# Reading a Nanobody Interface on Acyl Carrier Protein, Edit by Edit

The target is an acyl carrier protein from Xanthomonadales, a small helical protein that carries growing acyl chains during fatty acid synthesis. The binder is a nanobody. Nothing here was measured in a laboratory: the structures are computed, and each effect is called from how a prediction model rates the interface.

Target sequence: MIALQKAKKILSGSLFIPVEMIGDDASLQSIKELDSISFATIATELEDLLGKSIDPVDLISLHTVRDLAELIDRYQ

Starting nanobody sequence: QVQLQESGGGLVQPGGSLRLSCAASGSISSGDLLGWYRQAPGKQREQVATILPYGALLYADSVKGRFTISRDNAKNTVYLQMNSLKPEDTAVYYCNAATSDPRKTITESWGQGTQVTVSS

Residues are numbered sequentially along each chain. Each trial is compared with the reference, the best design so far.

## The starting design

Q: How does the starting nanobody sit on the target?

A: In the model, it covers a greasy patch edged with polar and acidic residues. From CDR1, binder Leu33 packs against target Pro56, Val57 and Ile60. From CDR2, binder Leu52, Pro53, Tyr54 and Ala56 gather around target Phe39, while Thr50 and Leu58 rest on target Pro56. From CDR3, binder Ser100 meets target Ile60, Ile106 and Glu108 meet target Val57, and Lys104 forms a salt bridge with target Asp67. In the framework, binder Tyr37 hydrogen-bonds to target Asp55 and Gln47 lies against target Pro56.

## Trial 1: isoleucine in place of Thr99, aspartate in place of Ser100

Q: Could you say whether isoleucine in place of Thr99, together with aspartate in place of Ser100, is a favourable change for binding the target?

A: Neutral: predicted to be neither favourable nor harmful, so the reference stays. Both residues are in CDR3. Thr99 only grazes target Ile60, and Ile99 loses even that. Asp100 keeps Ser100's packing on target Ile60 and adds a hydrogen bond to target His63, while binder Lys104 no longer packs against target Asp67. The gain and the losses may simply offset each other.

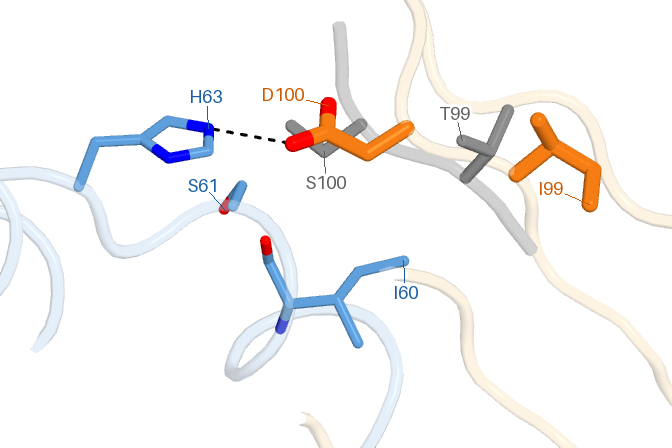
Isoleucine in place of Thr99 and aspartate in place of Ser100, with the old side chains gray, the new ones orange, and target Ile60, Ser61 and His63 blue. Throughout, dashed lines are the polar contacts of just the one model drawn; the description keeps to bonds found in a majority of the models.

## Trial 2: methionine in place of Tyr54, histidine in place of Ser100

Q: Is the variant with methionine in place of Tyr54 and histidine in place of Ser100 predicted to strengthen or weaken binding to the target?

A: Predicted to weaken it; the reference stays. Tyr54, in CDR2, packs on target Leu34, Asp35 and Phe39, and Ser100 on target Ile60. The model gives no trustworthy placement for the variant, so its new contacts cannot be read. Methionine lacks an aromatic ring to set against target Phe39, which may matter, but the histidine could equally be responsible.

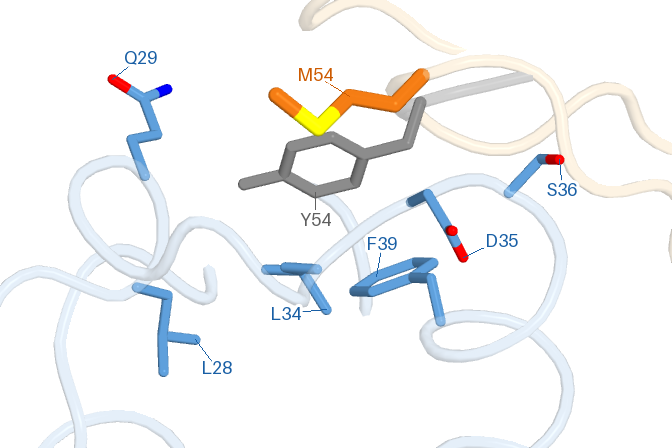
Methionine in place of Tyr54, laid onto the earlier design's pose, with target Leu28, Gln29, Leu34, Asp35, Ser36 and Phe39.

## Trial 3: phenylalanine in place of Tyr54, alanine in place of Ser100

Q: Is phenylalanine in place of Tyr54, with alanine in place of Ser100, bad news for the binding of the binder?

A: No, neither good nor bad, by prediction; the reference stays. Phe54 keeps the packing on target Leu34, Asp35 and Phe39, and Ala100 keeps the packing on target Ile60. Only binder Lys104's packing on target Asp67 is lost. Both edits remove a hydroxyl group, and the pair's result suggests that neither hydroxyl is contributing much.

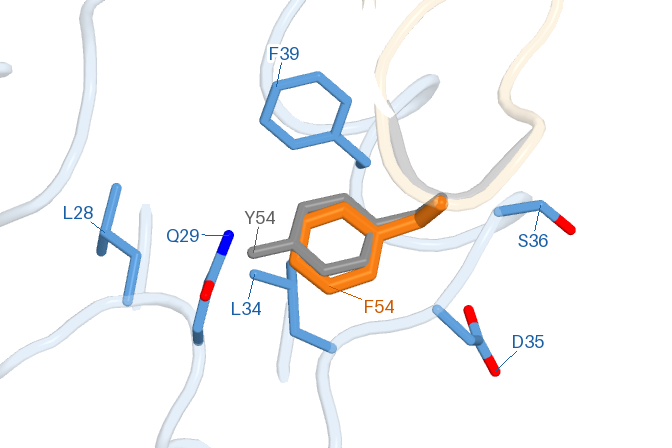
Phenylalanine in place of Tyr54, with target Leu28, Gln29, Leu34, Asp35, Ser36 and Phe39.

## Trial 4: isoleucine in place of Leu52

Q: Could you say whether isoleucine in place of Leu52 is a favourable change for binding the target?

A: Yes, predicted favourable, and the edit is carried into the reference. Leu52, in CDR2, packs on target Phe39, Pro56 and Leu59; in this model Ile52 holds only Phe39. The listed contacts shrink while the prediction improves, so they do not explain the gain. The two side chains are equally greasy and differ only in shape.

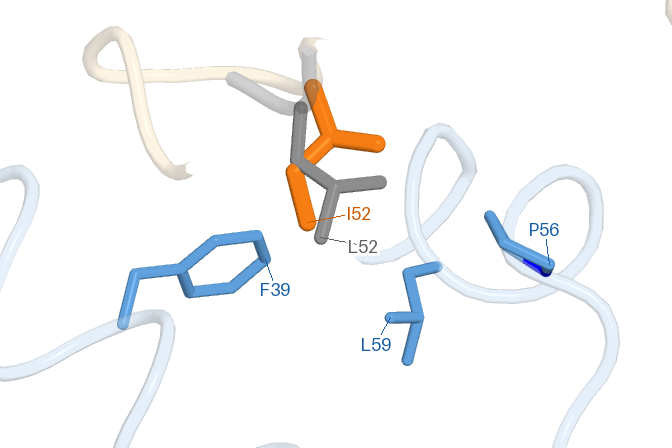
Isoleucine in place of Leu52, with target Phe39, Pro56 and Leu59.

## Trial 5: arginine in place of Asp32, phenylalanine in place of Tyr54

Q: Is the variant with arginine in place of Asp32 and phenylalanine in place of Tyr54 predicted to strengthen or weaken binding?

A: Predicted to strengthen it; both edits join the reference. Asp32, in CDR1, only packs on target Ile60. Arg32 packs on target Ile60 and His63 and also hydrogen-bonds to the backbone of Ile60. Phe54 keeps Tyr54's contacts, including a backbone-to-backbone hydrogen bond with target Ser36, and adds target Leu28 and Gln29. Arginine's greater reach probably helps, though the trial does not separate the two edits.

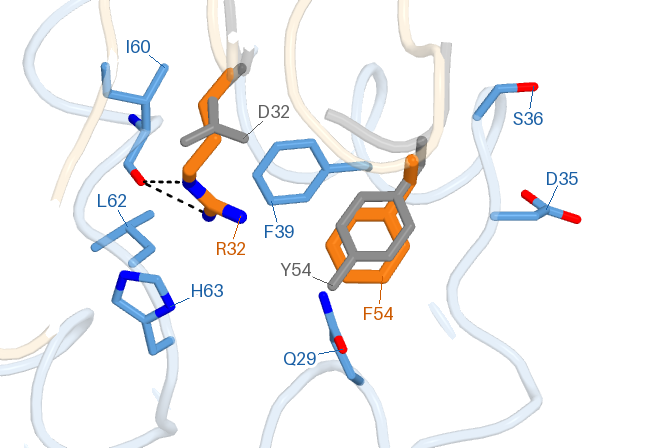
Arginine in place of Asp32 and phenylalanine in place of Tyr54, with target Gln29, Asp35, Ser36, Phe39, Ile60, Leu62 and His63.

## Trial 6: serine in place of Arg32, threonine in place of Ala56

Q: Is serine in place of Arg32, with threonine in place of Ala56, bad news for the binding of the binder?

A: Yes, predicted bad news; the reference stays. Ser32 has no lasting contact with the target, so Arg32's hydrogen bond and its packing on Ile60 and His63 are gone. In CDR2, Thr56 hydrogen-bonds to the backbone of target Ser36 but gives up Ala56's packing on target Phe39. Elsewhere, binder Ile52 gains target Ile60, the backbone of binder Asp101 bonds to target His63, and binder Pro53 leaves Phe39. Serine is probably too short to replace arginine, but the threonine may share the blame.

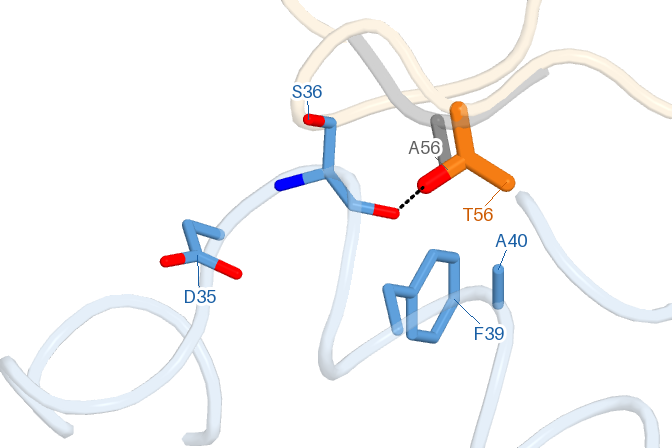
Threonine in place of Ala56, with target Asp35, Ser36, Phe39 and Ala40.

## Trial 7: lysine in place of Arg32, tyrosine in place of Glu108

Q: Could you say whether lysine in place of Arg32, combined with tyrosine in place of Glu108, is a favourable change?

A: No, predicted strongly unfavourable; the reference stays. Arg32 holds target Ile60 and His63, and Glu108, in CDR3, packs on target Val57. The variant has no dependable modelled placement, so neither new side chain can be described. Lysine keeps the positive charge but offers fewer hydrogen bonds than arginine, and tyrosine is much bulkier than glutamate. Either could be the cause.

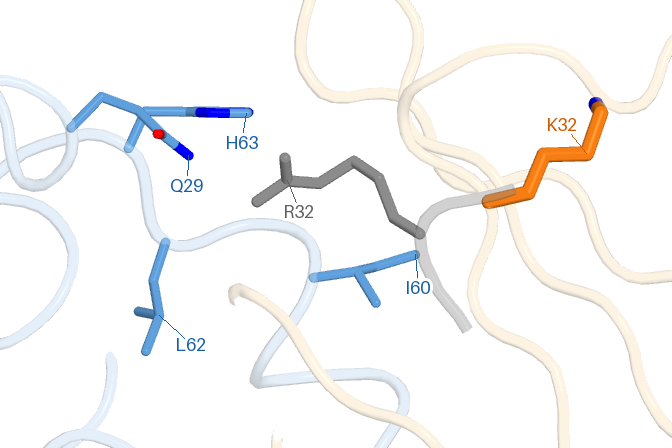
Lysine in place of Arg32, with target Gln29, Ile60, Leu62 and His63.

## Trial 8: isoleucine in place of Pro53, aspartate in place of Gly55

Q: Is the variant with isoleucine in place of Pro53 and aspartate in place of Gly55 predicted to strengthen or weaken binding to the target?

A: Predicted to strengthen it; both CDR2 edits join the reference. Yet Pro53 packs on target Phe39 and Ile60, while Ile53 keeps only Phe39. Residue 55 just grazes target Ser36 before and after, and binder Arg32 loses its packing on target His63. The contacts do not account for the gain, and the two edits are not separated.

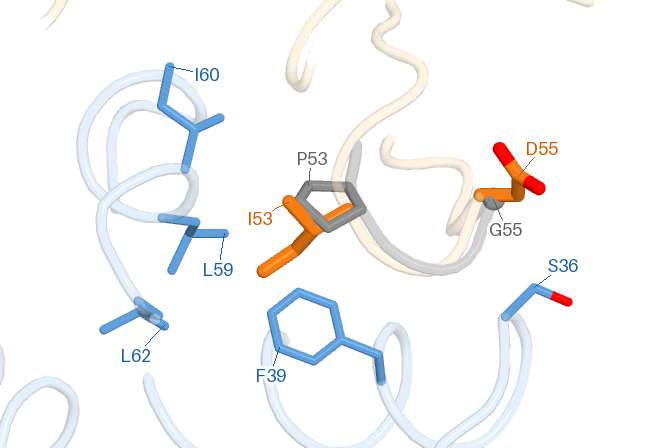
Isoleucine in place of Pro53 and aspartate in place of Gly55, with target Ser36, Phe39, Leu59, Ile60 and Leu62.

## Trial 9: glycine in place of Leu57, isoleucine in place of Leu58

Q: Is glycine in place of Leu57, with isoleucine in place of Leu58, bad news for the binding of the binder?

A: Yes, very bad news by prediction; the reference stays. Leu57, at the end of CDR2, makes only slight contact with target Ala40, while its neighbour Leu58 packs on target Ala40 and Pro56. The variant cannot be placed reliably, so its contacts are unknown. Glycine removes a whole greasy side chain, a likely cost, but the trial cannot say which edit does the harm.

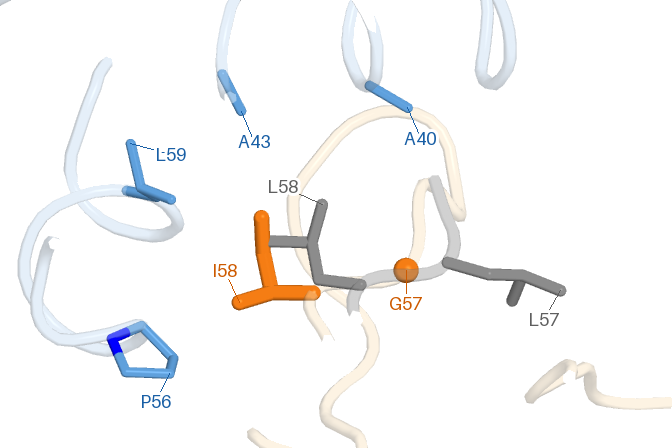
Glycine in place of Leu57 and isoleucine in place of Leu58, with target Ala40, Ala43, Pro56 and Leu59.

## Trial 10: valine in place of Ile52, tyrosine in place of Phe54

Q: Could you say whether valine in place of Ile52, alongside tyrosine in place of Phe54, is a favourable change for binding?

A: No, predicted unfavourable; the reference stays. In the current reference, Ile52 packs on target Phe39, Pro56 and Leu59; Val52 keeps only Phe39. Tyr54 loses target Leu28 but keeps Gln29, Leu34, Asp35, Phe39 and the backbone bond with Ser36. Binder Ser100 gains a hydrogen bond to target Ser61, while Arg32 loses one to the backbone of target Leu62. Valine's smaller size may leave the greasy patch less well covered, though the tyrosine may contribute.

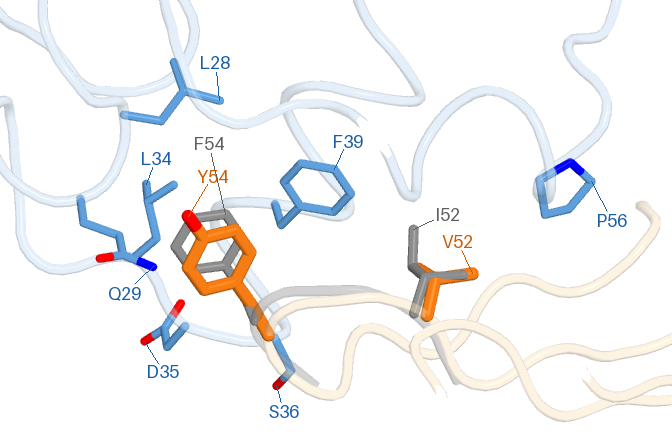
Valine in place of Ile52 and tyrosine in place of Phe54, with target Leu28, Gln29, Leu34, Asp35, Ser36, Phe39 and Pro56.

## Trial 11: phenylalanine in place of Gly31, glycine in place of Lys104

Q: Is the variant with phenylalanine in place of Gly31 and glycine in place of Lys104 predicted to strengthen or weaken binding?

A: Predicted to strengthen it; both edits join the reference. Residue 31, in CDR1, has no lasting contact with the target before or after. In CDR3, Lys104 packs on target Ser61 and forms salt bridges with target Asp67 and Glu70; Gly104 merely brushes Ser61. Losing salt bridges would ordinarily look costly, so the contacts leave this gain unexplained, and neither edit can claim it.

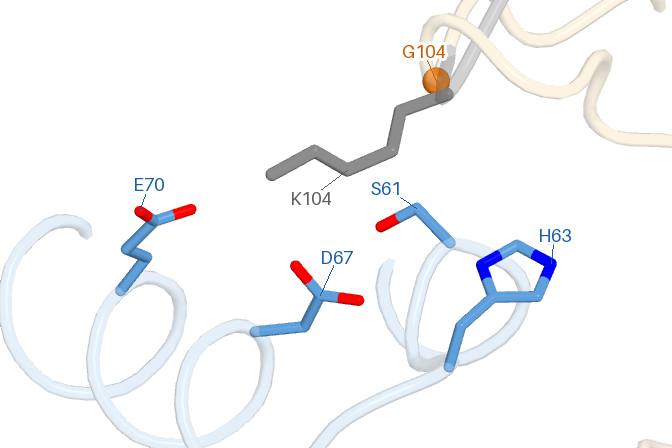
Glycine in place of Lys104, with target Ser61, His63, Asp67 and Glu70.

## Trial 12: isoleucine in place of Leu33, isoleucine in place of Phe54

Q: Is isoleucine in place of Leu33, with isoleucine also in place of Phe54, bad news for the binding of the binder?

A: Yes, very bad news by prediction; the reference stays. Leu33 packs on target Pro56, Val57 and Ile60, and Phe54 on target Leu28, Gln29, Leu34 and Phe39. No trustworthy placement emerges for the variant. Isoleucine is greasy but not aromatic, so losing the ring at position 54 is a plausible cause; the change at 33 is not ruled out.

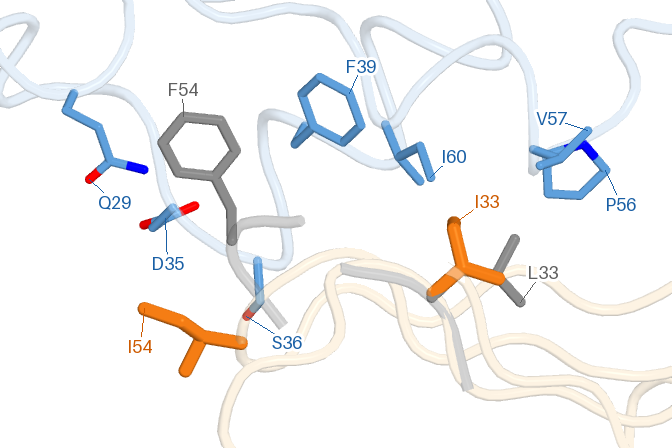
Isoleucine in place of Leu33 and of Phe54, laid onto the earlier design's pose, with target Gln29, Asp35, Ser36, Phe39, Pro56, Val57 and Ile60.

## Trial 13: serine in place of Gly104

Q: Could you say whether serine in place of Gly104 is a favourable change for binding the target?

A: Neutral, predicted neither favourable nor harmful; the reference stays. Gly104 and Ser104 alike just touch target Ser61. A small polar side chain seems to find nothing to do here.

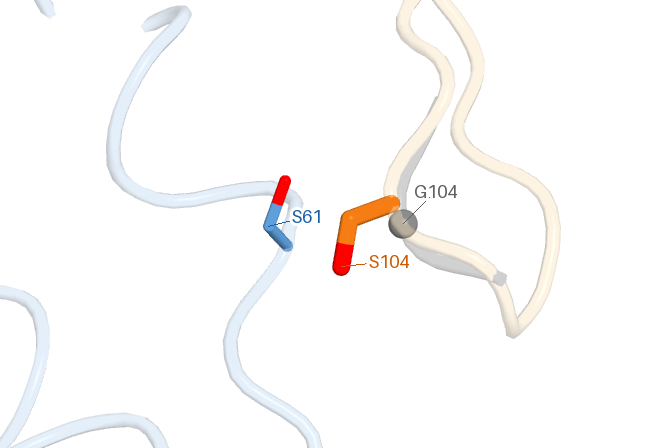
Serine in place of Gly104, with target Ser61.

## Trial 14: tryptophan in place of Ile52

Q: Is the variant with tryptophan in place of Ile52 predicted to strengthen or weaken binding to the target?

A: Predicted to weaken it greatly; the reference stays. Trp52 still packs on target Pro56, Leu59 and Ile60 but loses Phe39. Binder Ser100 gains packing on target Ser61 and a backbone hydrogen bond to target His63. Against that, binder Leu33 loses target Val57, Tyr37 its bond to target Asp55, and Gln47 its packing on target Pro56. Tryptophan is probably too bulky here, disturbing neighbouring contacts.

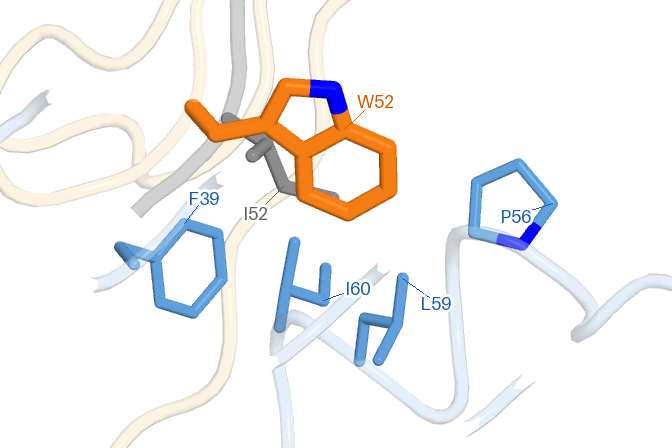
Tryptophan in place of Ile52, with target Phe39, Pro56, Leu59 and Ile60.

## Trial 15: glycine in place of Asp55, methionine in place of Ala56

Q: Is glycine in place of Asp55, with methionine in place of Ala56, bad news for the binding of the binder?

A: Yes, very bad news by prediction; the reference stays. Gly55 grazes target Ser36 just as Asp55 does. Met56 keeps target Phe39 and Ala40 and reaches Ala43, but loses Ser36. Binder Ile53 gains target Ile60, and Ser100 and the backbone of Asp101 each gain a hydrogen bond to target His63. Lost are binder Tyr37's bond to target Asp55 and the packing of binder Gln47 and Thr50 on target Pro56. Methionine's extra size may push the binder out of place, but the glycine is not cleared.

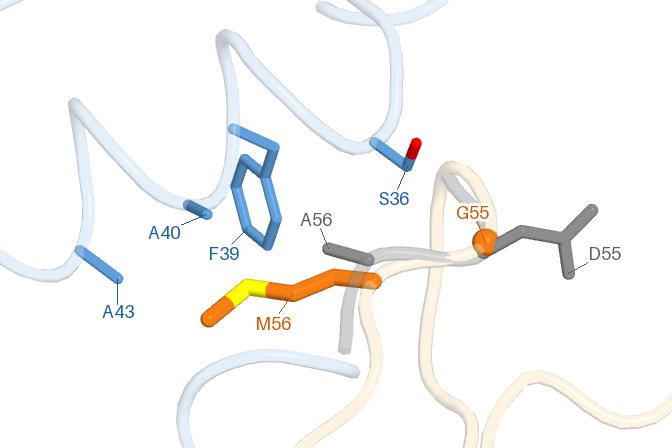
Glycine in place of Asp55 and methionine in place of Ala56, with target Ser36, Phe39, Ala40 and Ala43.

## Trial 16: isoleucine in place of Thr99

Q: Could you say whether isoleucine in place of Thr99 is a favourable change for binding the target?

A: Neutral, predicted neither favourable nor harmful; the reference stays. Either side chain only skims target Ile60, so the extra grease seems to go unused.

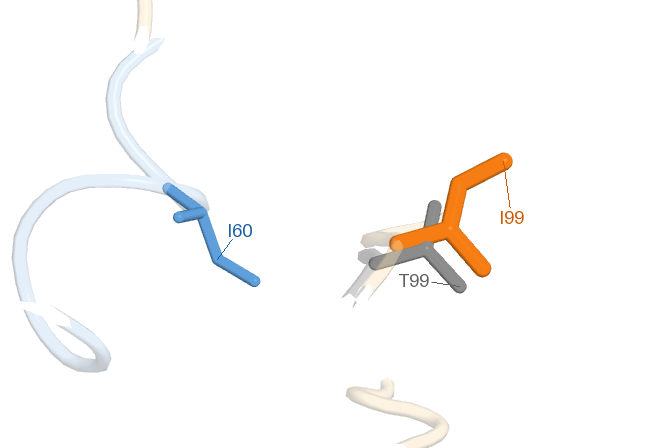
Isoleucine in place of Thr99, with target Ile60.

## Trial 17: leucine in place of Arg32, isoleucine in place of Thr99

Q: Is the variant with leucine in place of Arg32 and isoleucine in place of Thr99 predicted to strengthen or weaken binding?

A: Predicted to weaken it greatly; the reference stays. Leu32 still packs on target Ile60 but loses His63 and the hydrogen bonds to the backbones of target Ile60 and Leu62. Ile99 loses its faint touch on Ile60, while binder Ile53 gains packing there. Since the isoleucine at 99 is neutral alone on this same reference, the harm points to losing arginine, whose hydrogen bonds leucine cannot make.

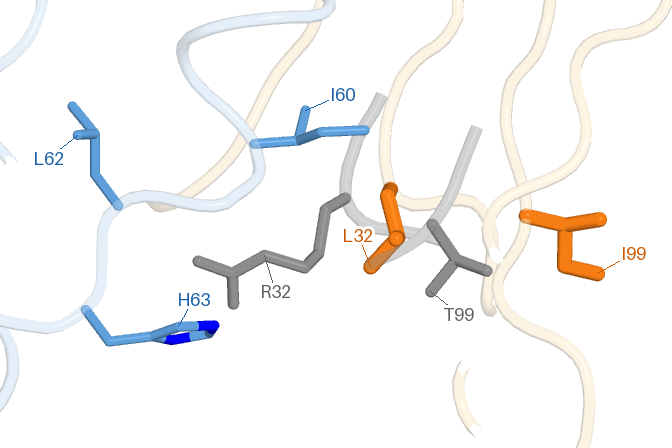
Leucine in place of Arg32 and isoleucine in place of Thr99, with target Ile60, Leu62 and His63.

## The final design

Q: Which design ends as the best, and how does it compare with the start?

A: The best is the reference set in trial 11. It carries Phe31, Arg32, Ile52, Ile53, Phe54, Asp55 and Gly104, and its predicted binding is far better than that of the start. Confidence in the modelled interface is only moderate.

Final nanobody sequence: QVQLQESGGGLVQPGGSLRLSCAASGSISSFRLLGWYRQAPGKQREQVATIIIFDALLYADSVKGRFTISRDNAKNTVYLQMNSLKPEDTAVYYCNAATSDPRGTITESWGQGTQVTVSS

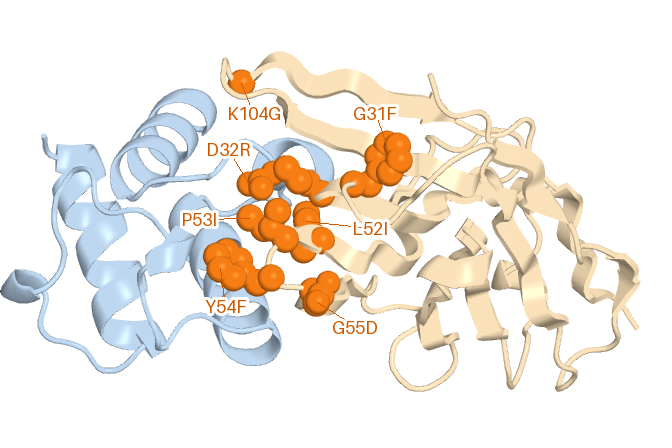
The whole final complex, with the target pale blue, the binder pale orange, and the side chains that differ from the start shown as orange spheres.

## What this target wants from a binder

Q: What do the predictions favor at each position?

A: They favor a snug, mostly greasy CDR2 over target Phe39 and Pro56. Position 52 wants isoleucine: it beats leucine and tryptophan in single edits, and valine appears only in a losing pair. Position 54 seems to want an aromatic ring, preferably phenylalanine; methionine and isoleucine both appear in losing pairs. Position 56 seems to want small alanine, since threonine and methionine also fall in losing pairs. Leucines at 33, 57 and 58 are best kept, though their replacements were never tested alone.

Position 32 wants arginine, which can both pack and hydrogen-bond near target Ile60 and His63. The case against leucine is strongest; serine and lysine lose only in company. Isoleucine at 53 with aspartate at 55 helps as a pair, for reasons the contacts do not show.

CDR3 is more forgiving at its edge. Position 99 shows no preference between threonine and isoleucine, position 104 none between glycine and serine, and the salt bridges of Lys104 appear dispensable, at least when Phe31 arrives as Lys104 leaves. At 100, serine is a safe choice, with histidine present in a losing pair. Above all, the predictions advise against bulk in CDR2 and against edits that accompany the loss of binder Tyr37's bond to target Asp55 or of Gln47's packing on target Pro56.